The target was a NUDIX hydrolase from Burkholderiaceae.

Target sequence: MRERATVLLVRRQSVLLVRERGGPWLLPGTTVEYDELTIVAAIRALHEDTGVAASAVAFLFEQVSAHHLHHVFRIAIPDDVHPRPSAGGRLHELLWVDASQLAQVSATPGTRAILHRAMGGVHESSRSSWNHDAAGPGAAAGIGRRWR

Starting binder: MATEEEIKEFQEKLAKEIRKYKKTFGVDAETLERIFKGIEPGKVRLNEDTGELKAKNPEDLKNFLARINELYKELK

Predicted complex (target, then binder):
């Protein structure tokens, strides 16, 4: 199984997704190289995909997908920096997606699993403590879910 | 300027955080401890509650992590 450093870049309640032309959306990332620490691979992945540099980084969790073991890192960038597809790279598009709109985005299964897990509060690992409160339109609004 | 006590405390907290994500490289705790003996905080801050490493200037964060990775390579 290949190892991947996978980037959760969150700004203003949105997460950054990337894709090749015509492909599915996925989190930024790259294969972890031999002798490379996973946290170093994460900041390299962001820079290679988008041309921007991390101002903060934290490890979140490991996630298995069909072909990868993902080492997932939360990353921040300065407010005045705007990611763009890197020249000469394979990526053609970037998309900032609010967590509430994720179901409307054609993302890879691995990216969906990671995003679902990262959209947690204190109960992210197993269940939501607010299930009874999710009965009506207003039940989900402004409660429970946030990026880690 | 960081005191010796502050540097040692930073090194211990950093080692604890990096161990969380080093499992997949087969790097043992002894190797990580050797890496951290050469590391001072400089302009990078560790949030011990979240494990977040942060720098005001992104170049400082990049250089800090590159330094750690180079020390890791030298010990393998």
């Amino acid at each position: 199984m290949r190892e991947r450093a996978t980037v959760l870049l969150v700004r203003r309640q949105s997460v950054l997704l990337v894709r090749e032309r015509g492909g599915p959306w996925l989190l930024p990332g790259t294969t972890v190289e031999y002798d490379e620490l996973t946290i170093v691979a994460a900041i390299r992945a962001l820079h290679e995909d988008t041309g921007v540099a991390a101002s903060a980084v934290a490890f979140l969790f490991e996630q298995v997908s069909a072909h990868h073991l993902h080492h997932v890192f939360r990353i921040a960038i300065p407010d005045d920096v705007h990611p763009r597809p890197s020249a000469g790279g394979r990526l053609h598009e970037l998309l900032w997606v609010d967590a509430s709109q994720l179901a409307q985005v054609s993302a890879t299964p691995g990216t969906r699993a990671i995003l679902h897990r990262a959209m947690g509060g204190v109960h992210e690992s197993s269940r939501s403590s607010w299930n009874h409160d999710a009965a009506g339109p207003g039940a989900a609004a402004g409660i429970g879910r946030r990026w880690r | 300027m960081a005191t010796e006590e502050e540097i040692k405390e930073f090194q211990e907290k950093l080692a604890k955080e990096i161990r969380k994500y080093k499992k997949t490289f087969g790097v043992d705790a002894e190797t990580l401890e050797r890496i951290f003996k050469g590391i001072e905080p400089g302009k990078v801050r560790l949030n011990e509650d979240t494990g977040e490493l942060k720098a005001k200037n992104p170049e400082d964060l990049k250089n800090f992590l590159a330094r750690i990775n180079e020390l890791y390579k030298e010990l393998k």

All structures and binding outcomes described here came from computation, and none was measured.

Round 1 tried Y21S + E52K + L53M, and the modelled interaction was essentially unchanged. Binder position 21, in a loop, had no steady target contact as tyrosine or serine. In the binder's second strand, Lys52 lay against the target's Ala56 and Ala58 as glutamate had, and Met53 kept the backbone hydrogen bond to target Val57. Neither contact depends on charge, which may explain the tolerance. The starting binder remained the working design.

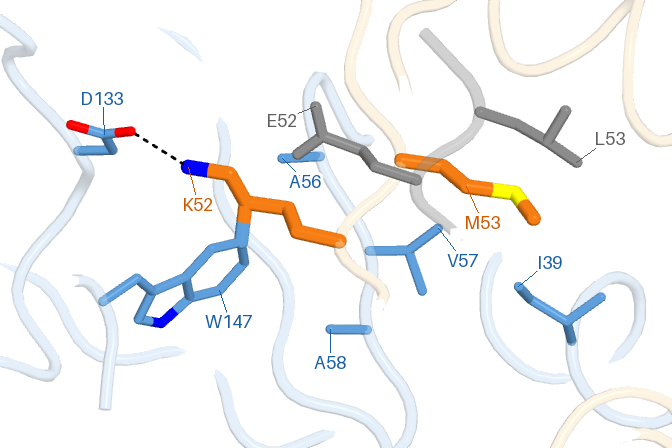
E52K and L53M near target Ala56, Val57 and Ala58, with old side chains in gray, new ones in orange and target residues in blue. The close-ups each come from a single predicted structure, whose polar contacts are dashed; the text follows the consensus of the predictions, so the two can differ.

With F25L + A55P + K62R in round 2, the modelled interaction became much weaker. Binder Leu25 still touched target Leu37, and Arg62 added a hydrogen bond to target His47. However, proline has no amide hydrogen, and the backbone bond from binder position 55 to target Ser55 disappeared. The binder's Pro58 also lost target Ala54, Ser55 and Pro78. Disrupted strand pairing was a likely cause, and the changes were dropped.

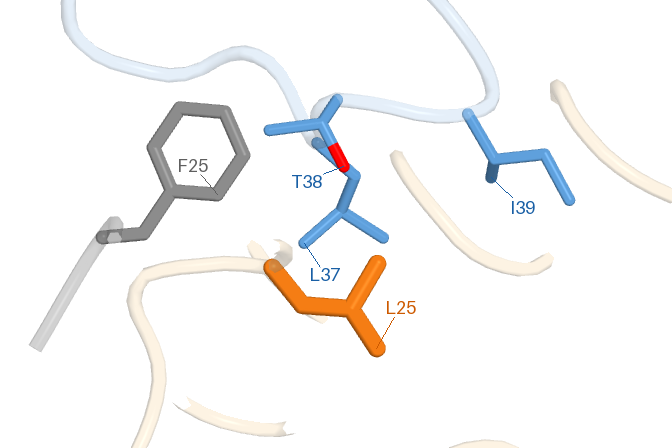
F25L beside target Leu37, Thr38 and Ile39, with the old binder laid onto the new pose.

Round 3, L61I + I68F + K76I, left the modelled interaction about level. In the binder's third helix, Leu61 had covered the target from Ala54 to Val57, whereas branched isoleucine reached only Ser55. Phe68 met target Leu37 more fully than isoleucine had, while terminal Ile76 gave up the salt bridge to target Asp35. Gains may have offset losses, and nothing was carried forward.

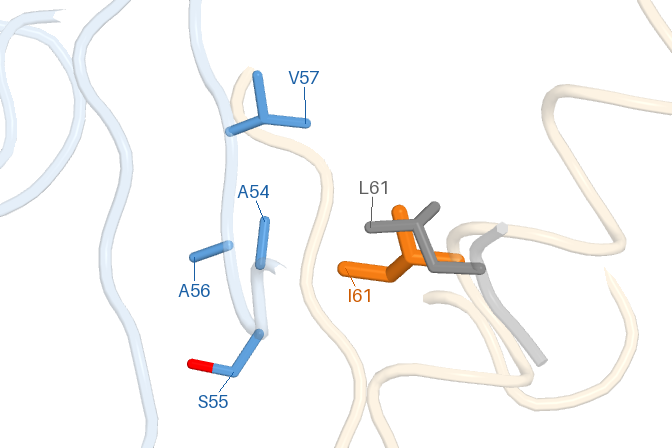
L61I opposite target Ala54, Ser55, Ala56 and Val57.

In round 4, L53M + L61F made no appreciable difference to the modelled interaction. Binder Met53 again preserved the strand pairing. The larger Phe61 traded target Ala54 for Ile43, and the binder backbone at Phe25 and Gly26 gained hydrogen bonds to target Thr38. The hydrophobic patch under position 61 apparently had room for a ring without rewarding it. The working design stayed as it was.

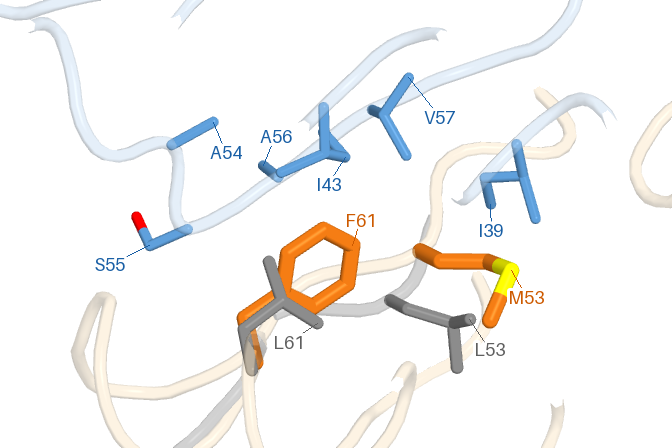
L61F and L53M near target Ile39, Ile43 and Ala54 to Val57.

Round 5 introduced L65Y + Y72M, which weakened the modelled interaction sharply. Both positions lie in the binder's third helix, where Leu65 had rested on target Ile39 and Ile43, and Tyr72 on target Asp35 and Leu37. The variant could not be placed reliably. A bulky, polar-tipped tyrosine may have fitted the isoleucines poorly, or the ring at 72 may have been missed. Both changes were discarded.

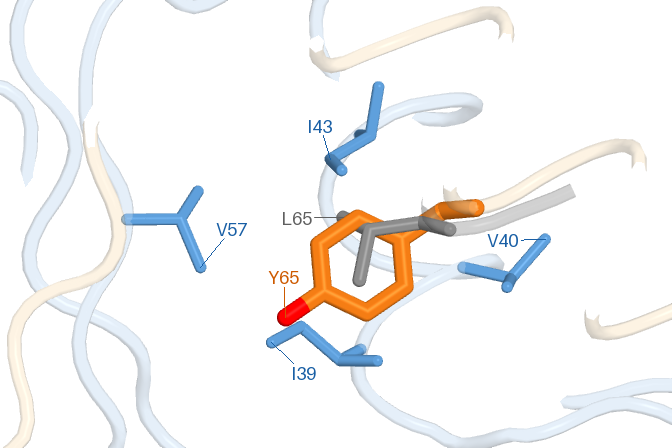
L65Y beside target Ile39, Val40, Ile43 and Val57.

After Y21F + F25M + N69S in round 6, the modelled interaction held roughly steady. Binder Phe21 had no lasting contact, and Met25 preserved the loop's greasy contact with target Leu37. The binder's Asn69 had hydrogen-bonded to the backbone of target Asp35 and Leu37, but shorter serine only grazed that area. Those bonds seemed dispensable in this combination, which was not adopted.

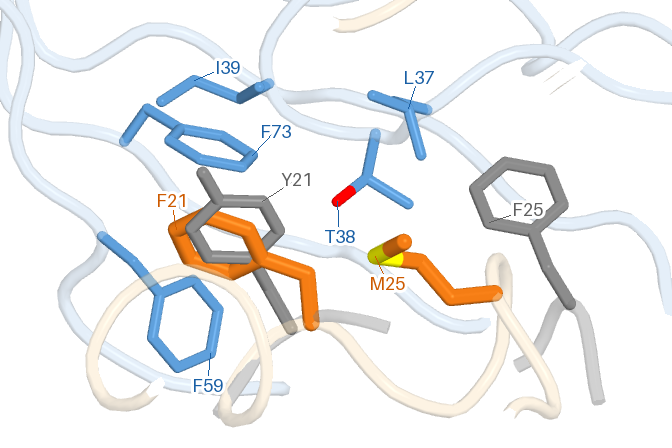
F25M and Y21F near target Leu37, Thr38, Ile39 and Phe59, with the old binder laid onto the new pose.

Round 7 paired G51I + Y72K, and the modelled interaction was far weaker. No dependable pose emerged. Binder Gly51, in the second strand, had only brushed target Val57 and Ala58, so a branched side chain could have crowded the site or strained the backbone. Lysine also removed the ring that had lain against target Leu37. Either could have been responsible, and neither was kept.

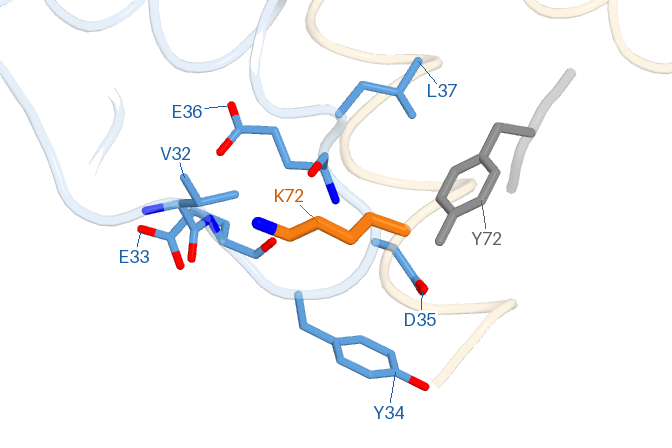
Y72K near target Asp35, Glu36 and Leu37, with the variant laid onto the earlier design's pose.

For round 8, G51Q + P58A + Y72K gave a weaker modelled interaction. Binder Gln51 made only glancing contact, and Lys72 formed a salt bridge with target Asp35. Pro58, early in the third helix, had nestled among target Ala53, Ala54, Ser55 and Pro78, but alanine retained only Ala53. The pose shifted, and the binder's Leu61 and Leu65 lost contacts too. The new charge pair apparently could not compensate for the lost packing, and the set was rejected.

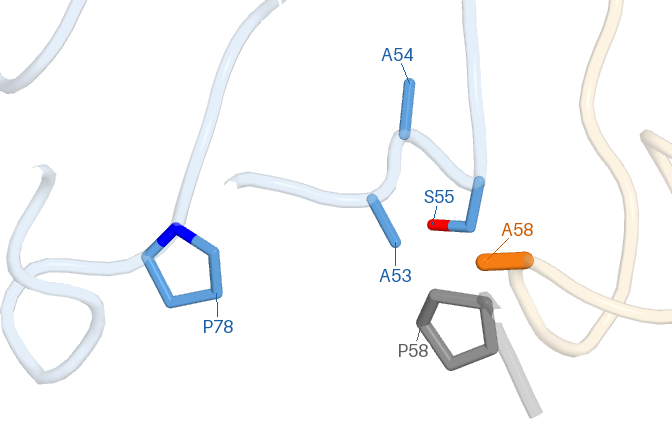
P58A beside target Ala53, Ala54, Ser55 and Pro78.

Round 9 tested F25H + E52R + Y72F, and the modelled interaction weakened greatly. With no trustworthy pose, the new contacts could not be read. Histidine made binder position 25, a partner of target Leu37, more polar, and Phe72 lacked tyrosine's hydroxyl. Since lysine had been tolerated at binder position 52, positive charge alone seemed an unlikely cause. The working design was retained.

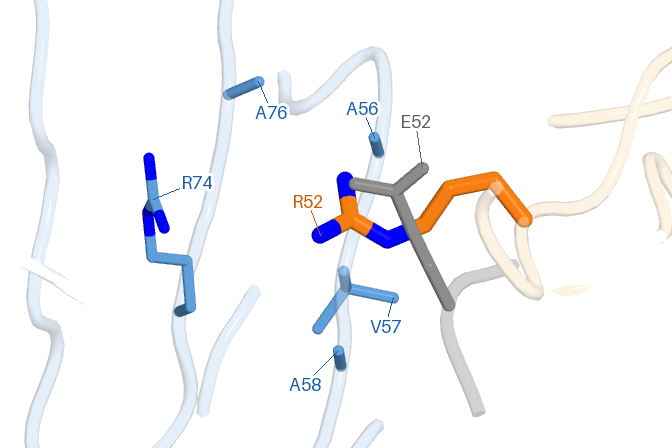
E52R near target Ala56, Val57 and Ala58, with the variant laid onto the earlier design's pose.

The changes in round 10, Y21R + K73V, left the modelled interaction much the same. Binder Arg21 just skimmed target Phe59, and Val73 touched target Asp35 as lysine had. Lys73 had made no salt bridge there, which may be why its charge was expendable. Neither change went forward.

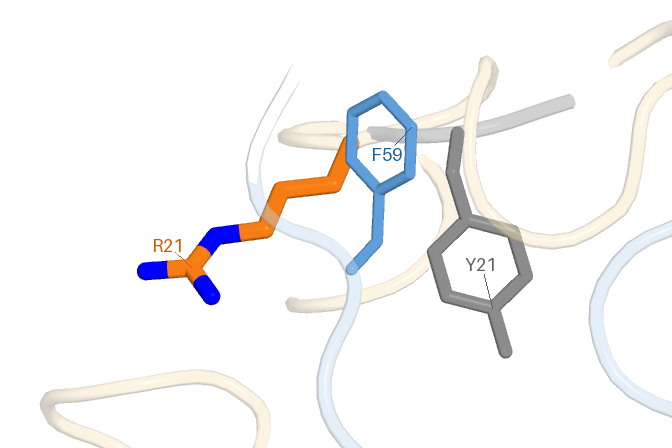
Y21R near target Phe59, with the old binder laid onto the new pose.

Round 11 brought Y21I + N69H, with no real change in the modelled interaction. Unlike tyrosine, binder Ile21 settled against target Thr38, Phe59 and Phe73. His69, however, kept only target Val40 and lost asparagine's hydrogen bonds, while binder Phe25 left target Leu37. The added hydrophobic contact may have balanced these losses, and the pair was set aside.

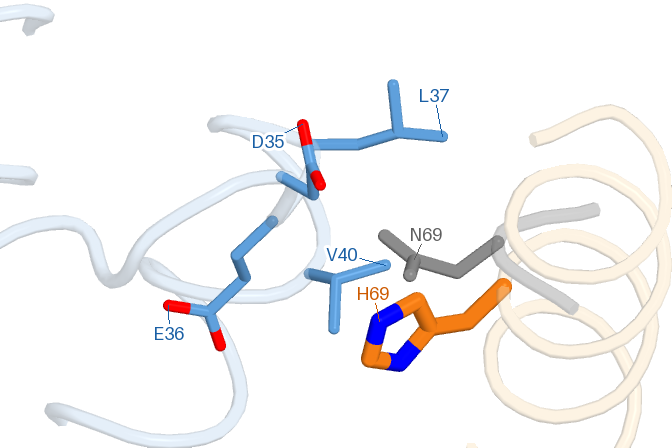
N69H beside target Asp35, Glu36, Leu37 and Val40.

In round 12, P58E + L65I + Y72F made the modelled interaction much weaker. Binder Glu58 kept proline's neighbours but put a charge in a largely nonpolar recess. Ile65 added target Val40, while Phe72 lost target Asp35. The pose moved, and binder Asn69 and Lys73 also lost their hold on Asp35. The third helix seemed less well seated, so touching similar residues had not ensured a similar fit. All were dropped.

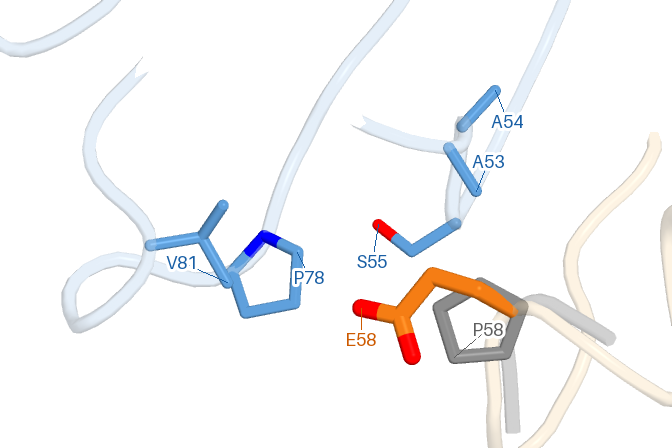
P58E among target Ala53, Ala54, Ser55, Pro78 and Val81.

Round 13, E52S + L65N + K76N, produced a far weaker modelled interaction. The binder had no reliable placement. Asn65 brought a polar amide to the position facing target Ile39 and Ile43, a plausible mismatch. Ser52 shortened the side chain over target Ala56 and Ala58, and Asn76 removed the charge paired with target Asp35, although round 3 had tolerated that loss. None was retained.

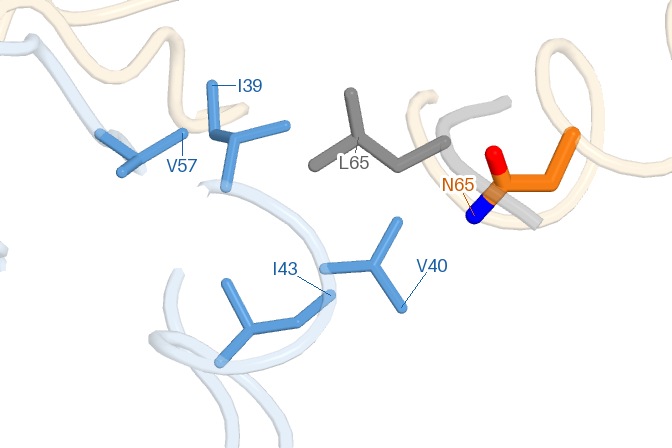
L65N near target Ile39, Val40, Ile43 and Val57, with the variant laid onto the earlier design's pose.

With P58V + L61K in round 14, the modelled interaction was weakened severely. No convincing pose was found. Binder Leu61 had covered the uncharged target stretch from Ala54 to Val57, where isoleucine and phenylalanine had been tolerated, so burying a lysine was probably costly. Valine may also have fitted proline's recess poorly. The pair was discarded.

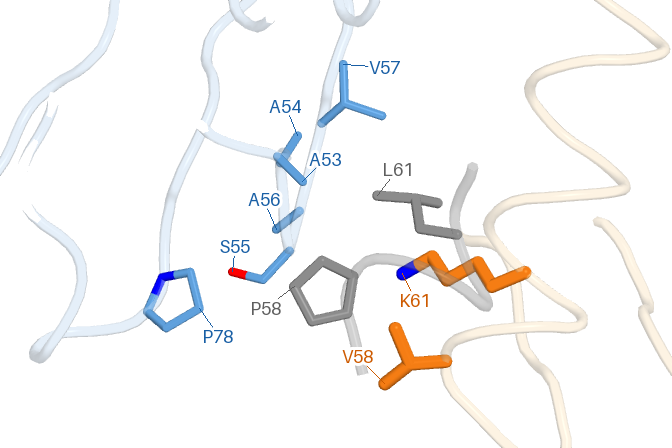
L61K and P58V facing target Ala53 to Val57 and Pro78, with the variant laid onto the earlier design's pose.

Round 15 combined E52V + N69R, and the modelled interaction got weaker. Binder Val52 kept target Ala58 and exchanged Ala56 for Trp130. Arg69 touched target Val40 but made none of asparagine's hydrogen bonds. Serine and histidine had lost those bonds without penalty, so arginine's bulk and charge, or the valine, may have mattered more. The working design stood.

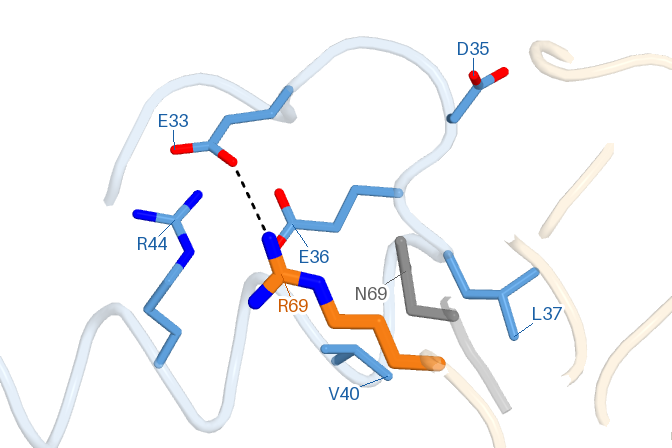
N69R near target Asp35, Leu37, Val40 and Arg44.

In round 16, K54S + N69Q + K76R made the modelled interaction stronger. In the binder's second strand, Ser54 touched target Ala56 as lysine had. Gln69 preserved the amide hydrogen bonds to the backbone of target Asp35 and Leu37. Arg76 kept the salt bridge to Asp35 and also reached target Tyr34, a ring that suits arginine's flat guanidinium group. That may have helped, but no change was tested alone. This variant became the working design.

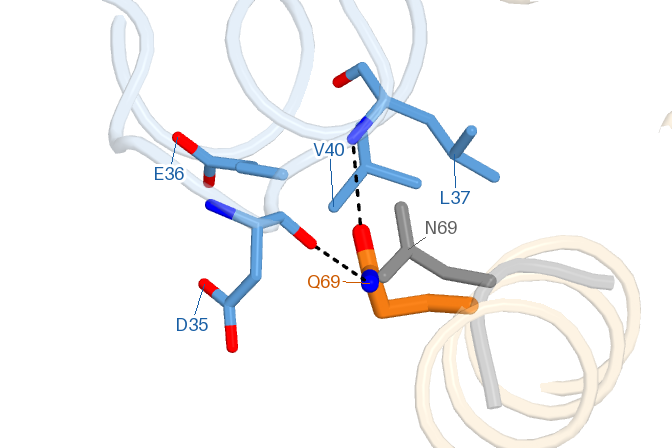
N69Q beside target Asp35, Glu36, Leu37 and Val40.

Round 17 added E17Y + K20R, and the modelled interaction strengthened. Both positions are in the binder's first helix, and neither touched the target steadily before or after. The contacts therefore did not explain the gain, though an indirect effect on the following loop was possible. Both changes entered the working design.

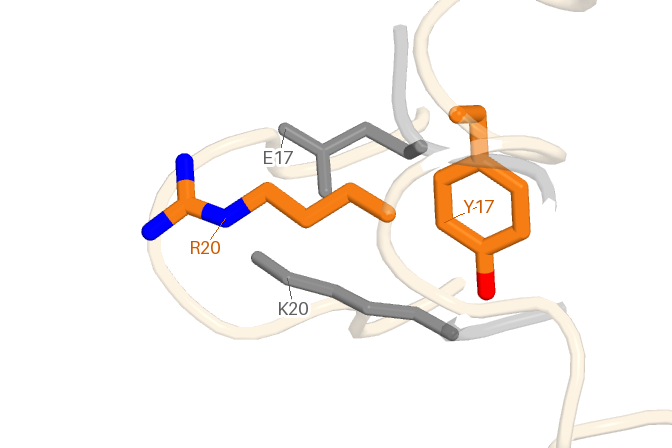
E17Y and K20R, with no target residue close enough to be drawn.

Round 18 tried A55V + Q69L + R76F, giving a much weaker modelled interaction. Binder Val55 kept its backbone bond to target Ser55. Leu69 touched target Leu37 but could not replace glutamine's hydrogen bonds. Arg76 had by now been hydrogen-bonding to target Tyr34, whereas phenylalanine found no steady partner. Binder Phe25 also lost target Leu37 and the backbone bonds to Thr38 that it made in the working design. Stripping both polar groups from this end of the interface may have loosened it, and the changes were rejected.

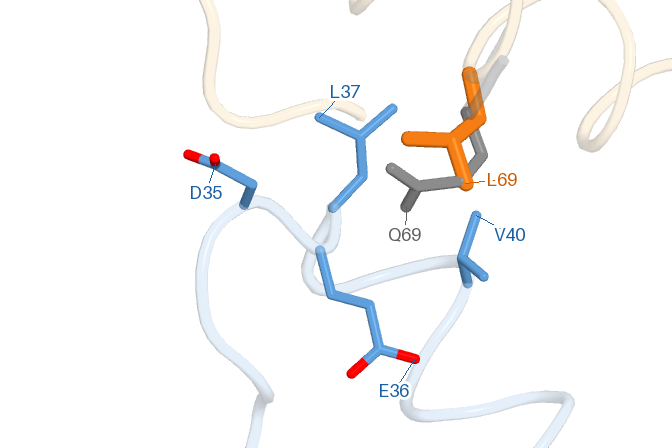
Q69L beside target Asp35, Glu36, Leu37 and Val40.

In round 19, F25S + P58N + L61F weakened the modelled interaction. Binder Phe25 had lain against target Leu37 and Ile39, but small, polar serine only grazed Thr38. Asn58 hydrogen-bonded to the backbone of target Ser55 but lost Pro78, and Phe61 made the contacts tolerated in round 4. The pose shifted: binder Tyr21 gained hydrogen bonds to target Thr38 and Ile39, while Lys23 and Thr24 lost contacts. Lost nonpolar packing probably outweighed the new bonds, and the set was not kept.

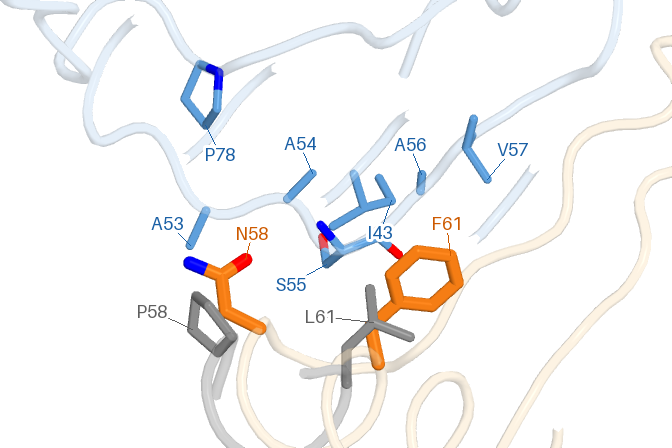
L61F and P58N near target Ile43, Ala53 to Val57 and Pro78.

The best design overall came from round 17 and carried E17Y + K20R + K54S + N69Q + K76R. Its interface was confidently modelled, and it was predicted to bind more strongly than the starting binder.

Final binder: MATEEEIKEFQEKLAKYIRRYKKTFGVDAETLERIFKGIEPGKVRLNEDTGELSAKNPEDLKNFLARIQELYKELR

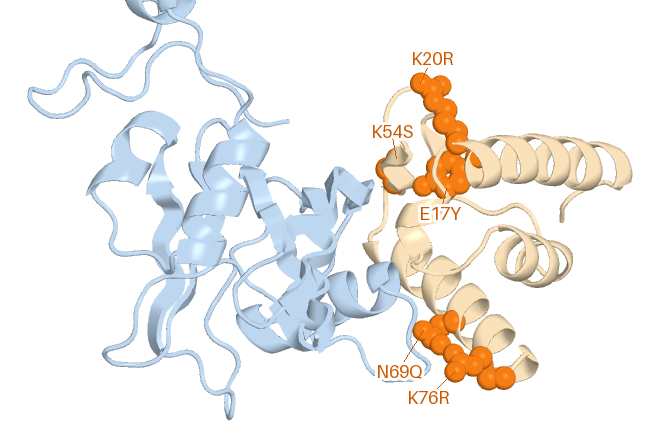
The whole final complex, with the target in pale blue, the binder in pale orange and side chains that differ from the start as orange spheres.

The predictions favored a binder that paired its backbone at positions 53 and 55 with target Val57 and Ser55, with a nonpolar helix face alongside. That face was best served by Pro58 near target Pro78, a hydrophobic residue at 61, and Leu65 against target Ile39 and Ile43. Along the target's Tyr34 to Leu37 loop, they favored Tyr72, an amide at 69 and arginine at 76. In the final model, binder Phe25 and Thr24 gripped target Leu37 to Ile39, and Lys23 met target Phe59 and Glu62. Tyr17, Arg20 and Ser54 belonged to favored sets, although their roles remained unclear.

The predictions disfavored proline or valine at binder position 55, polar residues at 25, 61 or 65, and nonpolar residues at 69 and 76 together. Every variant that replaced Gly51, Pro58, Leu65 or Tyr72 had a weaker modelled interaction. Because changes always came in groups, these preferences were inferred from patterns across rounds.